An aspartate at the end of a helix, just before a glycine turns the chain into a loop, was the landmark of this site on Pseudomonas ribosome modulation factor. The binder was an antibody Fv, with VH and VL each numbered sequentially rather than by an antibody scheme. All structures and binding effects described here were computed, and none was measured.

Target sequence: MAVDLPIPAPSGFDCWNRSLQGAFKKGVLAFLDGKPVSDCPYRDKRKDDGRLSWSRSYITAWHSGYQHCQRQQEAASE

Starting design: VH: DVQLQESGPSLVKPSQTLSLTCSVTGDPDRYERWSWIRKFPGNRLEYMGYVDSSGYASYNPSLKSRISITRDTSKNQYYLDLNSVTTEDTATYYCANFGGSYWGQGTLVTVSA VL: DIVLTQSPATLSVTPGNSVSLSCRASQSIYAFLHWYQQKSHESPRLLIKAGNILQSGIPSRFSGSGSGTDFTLSINSVETEDFGMYFCQQILGSLFTFGGGTKLEIK

Backbone model:
């Protein structure tokens, strides 16, 4: 089951990893709280061999949620 | 966490400008958007607007011609100016963070001749 | 403009009974809706964020449901400290309209 969002989900959201859906939702909620983008709880970690870890995907999902909610709210205000 | 406190006059004459200050203490860097809300006699709430960390402000269109919300980042203070008040502006004025998790105690402002 | 209609305006209840408070939006607001409690001489207190997210420190007897246009705040087994005003607020767009409120009072 997809994570419930207070906004329309982006295309393909139902197919995302549940943890990425959760990260996206946290970004949405951070925007609604009036928090800055620096509130993102996810940190960029590199694996011992220099490969990017899943943390970058969570960071991207969080910021996408934050920005998506902001755009939705701004469109309705205009 | 954050604490908010409103301050300013409790009595304002019609046609004057109502000016209030919201002082934010605790950990104000956790939030970047700060709101003003008022409660009229009879338990009706009205959202007035907010200001963000860049100084951008968004206002309730019904107030847009006479409202200004500004900030002084160095003091963690946020200001409400409402021009040309009438007795219909009598209300309890609150400041809050944008998300509504933290509110000041409120200050009653009476507009009377 | 988005109008929020809260019903009933007044709800009388004996402590221990459960109640539901309604908030209806004039157009879809998805789940951009908050619920607040305000007791006499106090500031509003956020109960529910974004339709159904219970805030830290709020008793679990409070819950929110609904999306789109029809929203419900439920209180299971009302306690004496729950009496007061309840407001919904839409947060879609710049108006951030509040409903007219429901007064929850002792029967």
């Amino acid at each position: 089951m997809a994570v419930d969002l207070p906004i329309p989900a982006p295309s393909g959201f139902d197919c995302w990893n549940r943890s990425l859906q959760g990260a996206f939702k946290k970004g949405v909620l951070a925007f609604l709280d009036g928090k800055p983008v620096s509130d993102c709880p996810y940190r960029d970690k590199r694996k011992d061999d220099g490969r990017l870890s899943w943390s970058r995907s969570y960071i991207t999902a969080w910021h996408s949620g934050y920005q998506h909610c902001q755009r939705q709210q701004e469109a309705a205000s205009e | 966490d954050v604490q908010l406190q409103e301050s300013g006059p409790s009595l304002v004459k019609p046609s004057q400008t109502l000016s209030l200050t919201c002082s934010v203490t605790g950990d104000p860097d956790r939030y970047e958007r700060w709101s003003w809300i008022r409660k009229f006699p009879g338990n009706r709430l009205e959202y007035m607007g907010y200001v963000d960390s860049s100084g951008y402000a968004s206002y309730n269109p019904s107030l847009k011609s006479r409202i200004s919300i500004t900030r002084d980042t160095s003091k963690n203070q946020y200001y409400l100016d409402l021009n040309s008040v009438t007795t219909e502006d009598t209300a309890t004025y609150y400041c809050a963070n944008f998300g509504g998790s933290y509110w000041g105690q409120g200050t009653l402002v009476t507009v009377s001749a | 403009d988005i109008v929020l209609t809260q019903s009933p305006a007044t709800l009388s209840v004996t402590p221990g009974n459960s109640v539901s408070l309604s908030c209806r939006a004039s157009q879809s607001i998805y789940a951009f809706l908050h619920w607040y409690q305000q007791k006499s001489h106090e500031s509003p207190r956020l109960l529910i964020k974004a339709g159904n997210i219970l805030q830290s420190g709020i008793p679990s007897r409070f819950s929110g449901s609904g999306s789109g246009t029809d929203f419900t705040l439920s209180i299971n087994s009302v306690e004496t400290e729950d009496f007061g005003m309840y407001f919904c607020q839409q947060i879609l767009g710049s108006l951030f309209t509040f409903g007219g409120g429901t007064k929850l009072e002792i029967k």

That aspartate, target D33, began in a salt bridge with VL K49, with its backbone hydrogen-bonded to VH N97 and G99. VH also covered the target's G34–P36 loop, while VL reached from its proline-rich N-terminal stretch to its C-terminal helix. The starting design served as the current lead until a variant improved on it.

VL A31V was predicted to bind more weakly and was dropped. This CDR-L1 alanine had rested against target P6, sharing a backbone hydrogen bond with it. With valine, no reliable bound arrangement emerged, so crowding by the branched side chain was only a possible explanation.

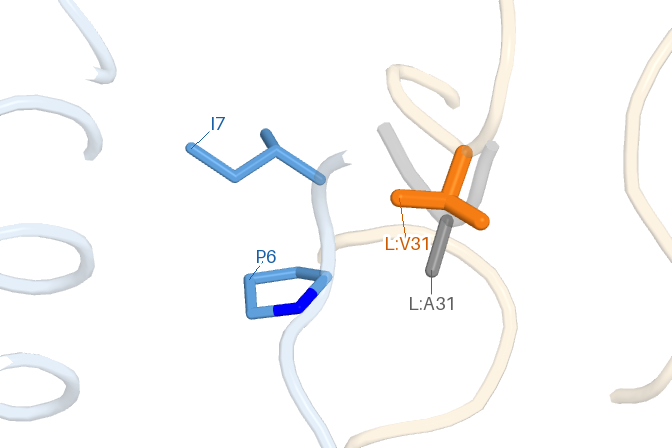
VL A31V is shown near target P6 and I7, with the old side chain gray, the new one orange and target residues blue. Throughout, dashed lines are the polar contacts of just the one model drawn; some don't hold up in repeat predictions, and the text doesn't count them.

VL I53V was predicted to bind more tightly and became the current lead. Both side chains at this CDR-L2 position lay against target L29, but with valine, framework residue VL K49 reached that leucine too. Removing a carbon may have let the surfaces settle closer without sacrificing hydrophobic contact.

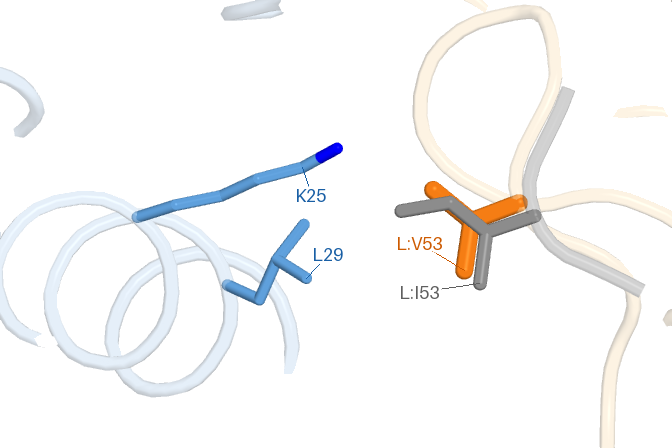
VL I53V is shown beside target K25 and L29.

With VH D29N, computed binding was essentially unchanged, and the substitution was not kept. Aspartate and asparagine alike only grazed target P36, suggesting that the negative charge at this edge of CDR-H1 contributed little.

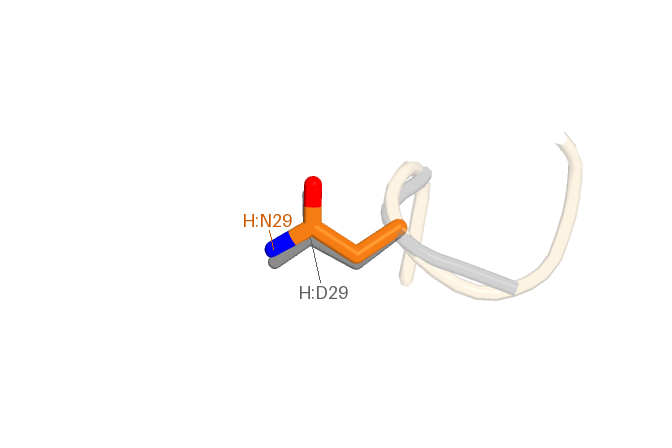
VH D29N is shown with no target residue close enough to draw.

VH Y31N gave a poorer predicted binder and was set aside. The CDR-H1 tyrosine had lain across target D33 and K35, whereas asparagine offered a hydrogen bond to K35. VH N97 also lost its bond to the D33 backbone, and VL K49 and V53 left target L29. A small polar group apparently could not replace the ring's broad surface.

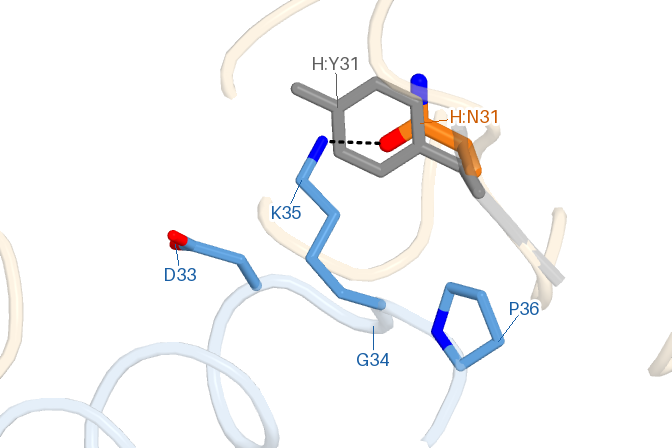
VH Y31N is shown with target D33, G34, K35 and P36.

Computed binding went down with VH Y31Q, so tyrosine stayed. Although longer than asparagine, glutamine merely brushed target D33, G34 and K35. Extra reach did not restore the packing, which again pointed to the value of a flat ring.

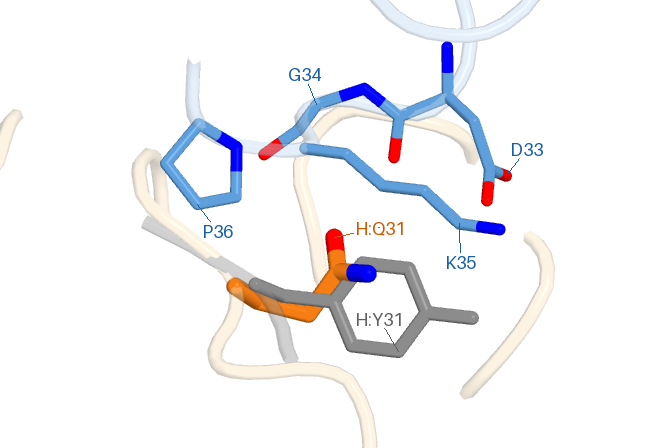
VH Y31Q is shown with target D33, G34, K35 and P36.

VH F98Y was computed to be favorable and was carried forward. In the current lead, this CDR-H3 phenylalanine had covered target G34. Tyrosine did the same, also contacted target L32, and hydrogen-bonded to target Q73, while VH R33 gained a bond to the target's K35 backbone. The hydroxyl plausibly suited a spot where nonpolar surface bordered a polar side chain.

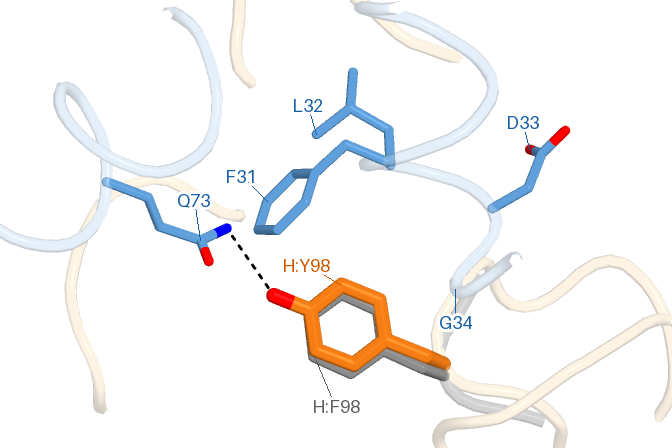
VH F98Y is shown among target F31, L32, D33, G34 and Q73.

VL F32L was expected to be a stronger binder and took over as the current lead. The CDR-L1 phenylalanine had touched target I7, L32, C69 and Q72. Leucine kept I7 and L32, gave up C69 and Q72, and met P6. A smaller, more flexible hydrophobic group may have fitted this patch better than a rigid ring.

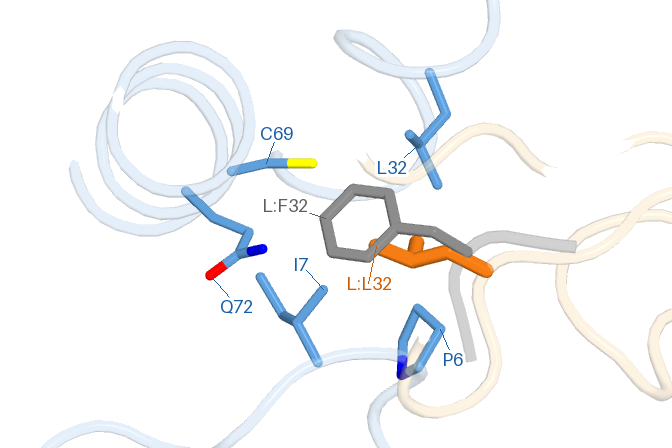
VL F32L is shown among target P6, I7, L32, C69 and Q72.

VH R33W was predicted to bind far more weakly and was rejected. The CDR-H1 arginine had lain along target F31 and G34, hydrogen-bonding to both backbones and to target Y66. The tryptophan variant could not be placed reliably on the target. Its bulky ring probably could not reproduce arginine's slender reach and hydrogen bonding.

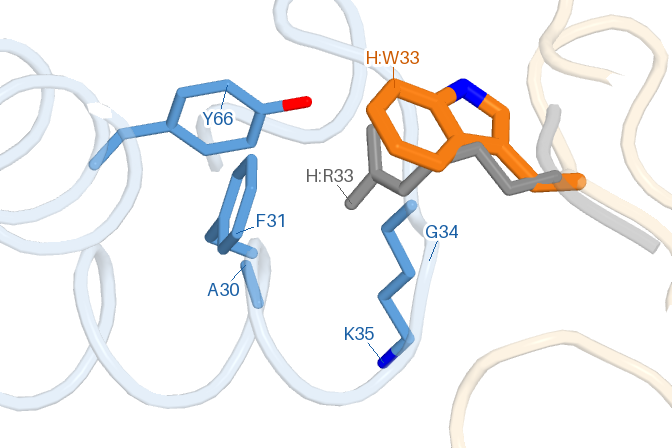
VH R33W, laid onto the earlier design's pose, is shown with target A30, F31, G34, K35 and Y66.

For VH Y31R, computed binding fell sharply, and the current lead stood. Arginine abandoned tyrosine's place on target D33 and K35, instead touching P36 and hydrogen-bonding to S38. VH E32 gained a salt bridge with target K35 but lost its backbone bond to G34 and its contact with P36. VH R30 moved away from the like-charged target K35, while VH D29 approached the like-charged target D39. The loop seemed to have slipped out of register, at a cost the new polar contacts did not repay.

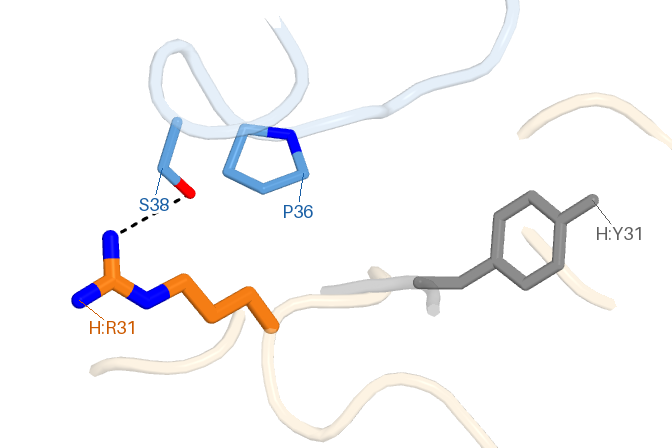
VH Y31R is shown near target P36 and S38, with the old binder laid onto the new pose.

VL N52K was computed to be about neutral and was not adopted. In CDR-L2, asparagine's hydrogen bond to target D4 became a salt bridge from lysine. On a probably exposed loop, water competes for both charges, which could explain the even trade.

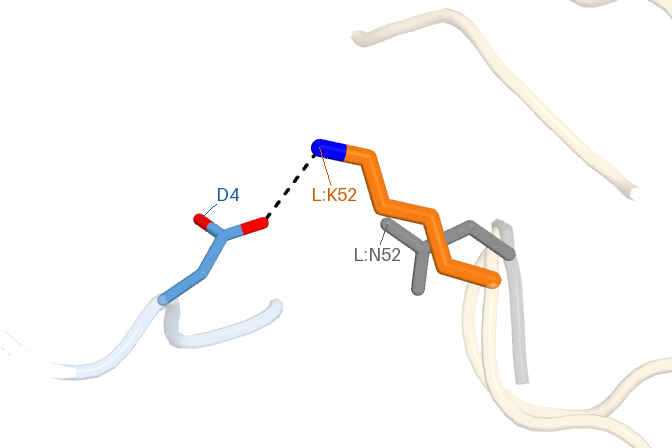
VL N52K is shown next to target D4.

VL S94R produced a better predicted binder, which became the current lead. The CDR-L3 serine had hydrogen-bonded to target S77 through both backbone and side chain. Arginine kept the backbone bond and laid its long side chain against S77. Elsewhere, VH R33 lost its bond to target Y66, and VH Y98 lost its contact with target D33 and its bond to Q73. Added packing, or positive charge near target E74, may have helped, but no salt bridge appeared and the contacts did not fully explain the gain.

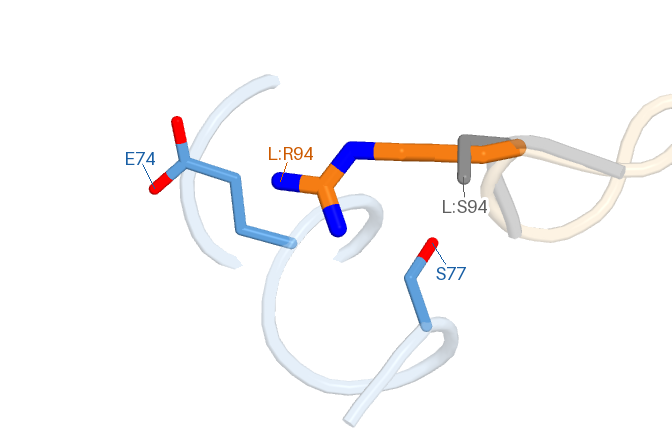
VL S94R is shown with target E74 and S77.

VL A31V, now made in the current lead, was expected to be a much weaker binder and was discarded. This time valine retained alanine's packing and backbone bond with target P6. The bonds from VH R33 to target Y66 and VH Y98 to target Q73 returned, and VL L32 touched P6, but VL N52 lost its bond to target D4 and VL I91 its backbone bond to Q73. These exchanges hardly explained so large a drop, although both valine variants were consistent with a shortage of room beside P6.

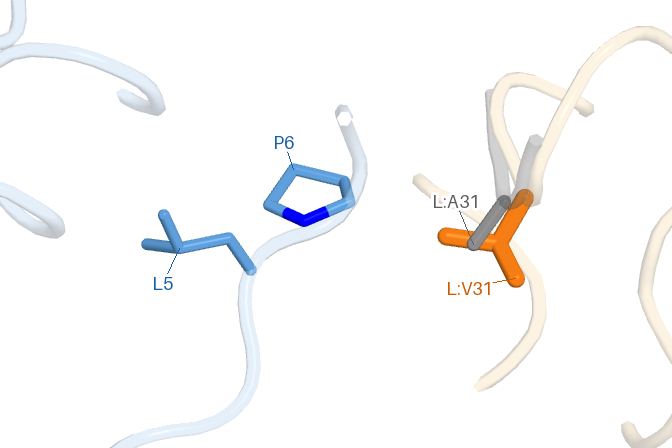
VL A31V is shown beside target L5 and P6.

VL A50V left predicted binding about level, and alanine was retained. At this CDR-L2 position, valine kept alanine's contact with target P6 and added L29. However, the hydrogen bonds from VH N97 to target D33 and from VL N52 to target D4 disappeared, perhaps cancelling the extra hydrophobic contact.

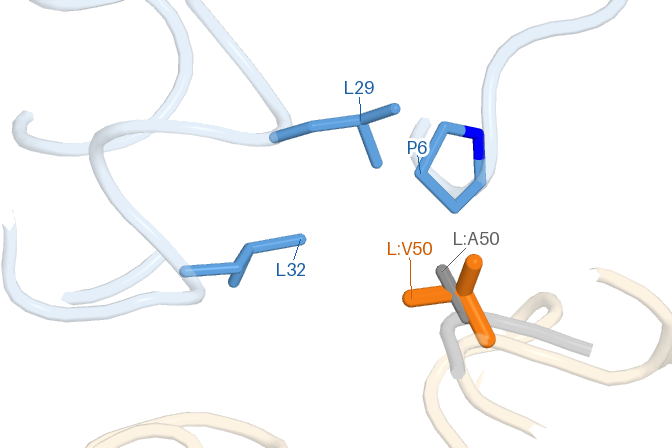
VL A50V is shown with target P6, L29 and L32.

VH D29R made no clear difference to computed binding and was not carried forward. Like aspartate, arginine only skimmed target P36, although VH Y31 and N97 lost their contacts with target D33. With negative, neutral and positive residues faring alike, this position appeared peripheral.

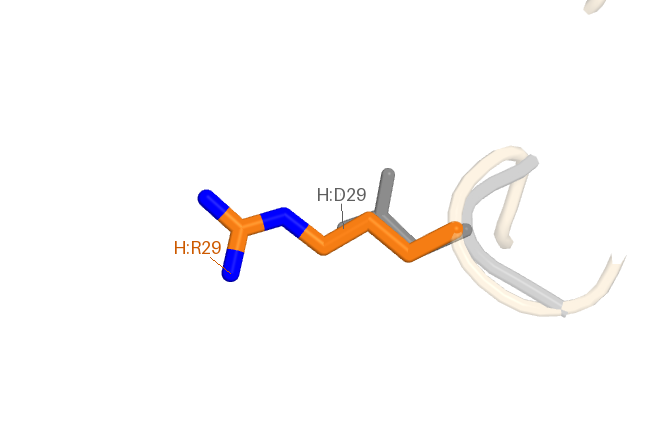
VH D29R is shown with no target residue near enough to appear.

VH E32Y was predicted to bind about as well as the current lead, which was kept. Tyrosine preserved this CDR-H1 glutamate's backbone bond to target G34 and its contact with P36, but not its hydrogen bond to target Y66. VH Y31 and N97 again lost contact with target D33. The backbone seemed to matter more here than the side chain.

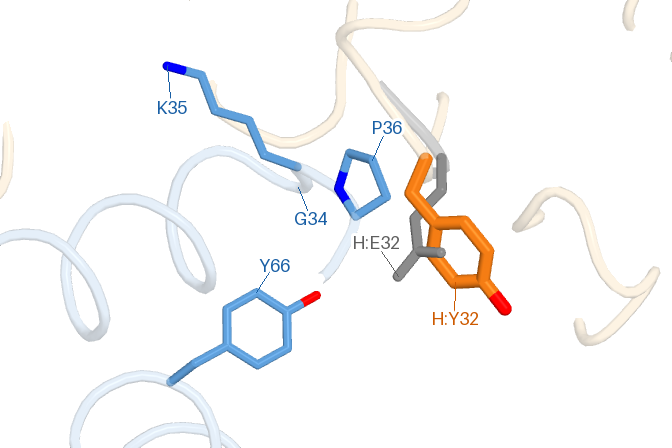
VH E32Y is shown with target G34, K35, P36 and Y66.

The best design overall combined VH F98Y with VL F32L, I53V and S94R. It had a confidently modelled interface and was predicted to bind far more tightly than the start.

Final design: VH: DVQLQESGPSLVKPSQTLSLTCSVTGDPDRYERWSWIRKFPGNRLEYMGYVDSSGYASYNPSLKSRISITRDTSKNQYYLDLNSVTTEDTATYYCANYGGSYWGQGTLVTVSA VL: DIVLTQSPATLSVTPGNSVSLSCRASQSIYALLHWYQQKSHESPRLLIKAGNVLQSGIPSRFSGSGSGTDFTLSINSVETEDFGMYFCQQILGRLFTFGGGTKLEIK

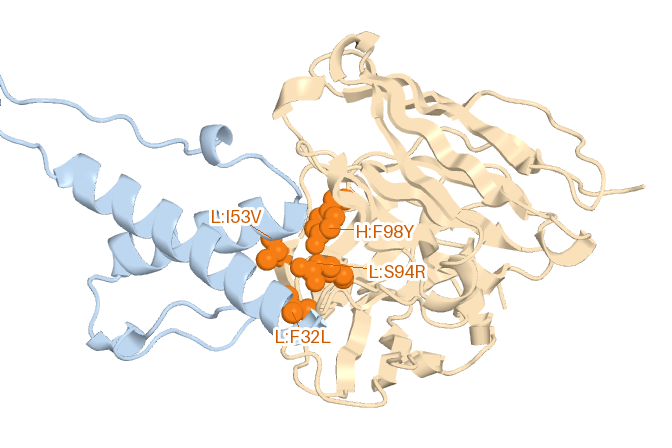
The final complex is shown with the target pale blue, the binder pale orange and side chains that differ from the start as orange spheres.

The predictions favored a binder anchored on the target's F31–P36 turn, with tyrosine at VH 31 over D33 and K35, arginine at VH 33 along F31 and G34, and tyrosine at VH 98 against L32 and G34. Backbone bonds from VH E32 and G99 and the salt bridge from VL K49 completed that anchor in the final model. Against the hydrophobic target residues P6, I7, L29 and L32, the predictions favored compact side chains: alanine at VL 31, leucine at VL 32 and valine at VL 53. Beside target S77, they preferred arginine to serine at VL 94.

Changing the charge at VH 29 or VL 52, or adding bulk at VH 32 or VL 50, brought no computed benefit. The substitutions to avoid, by these predictions, were valine at VL 31, tryptophan at VH 33, and asparagine, glutamine or arginine in place of the ring at VH 31.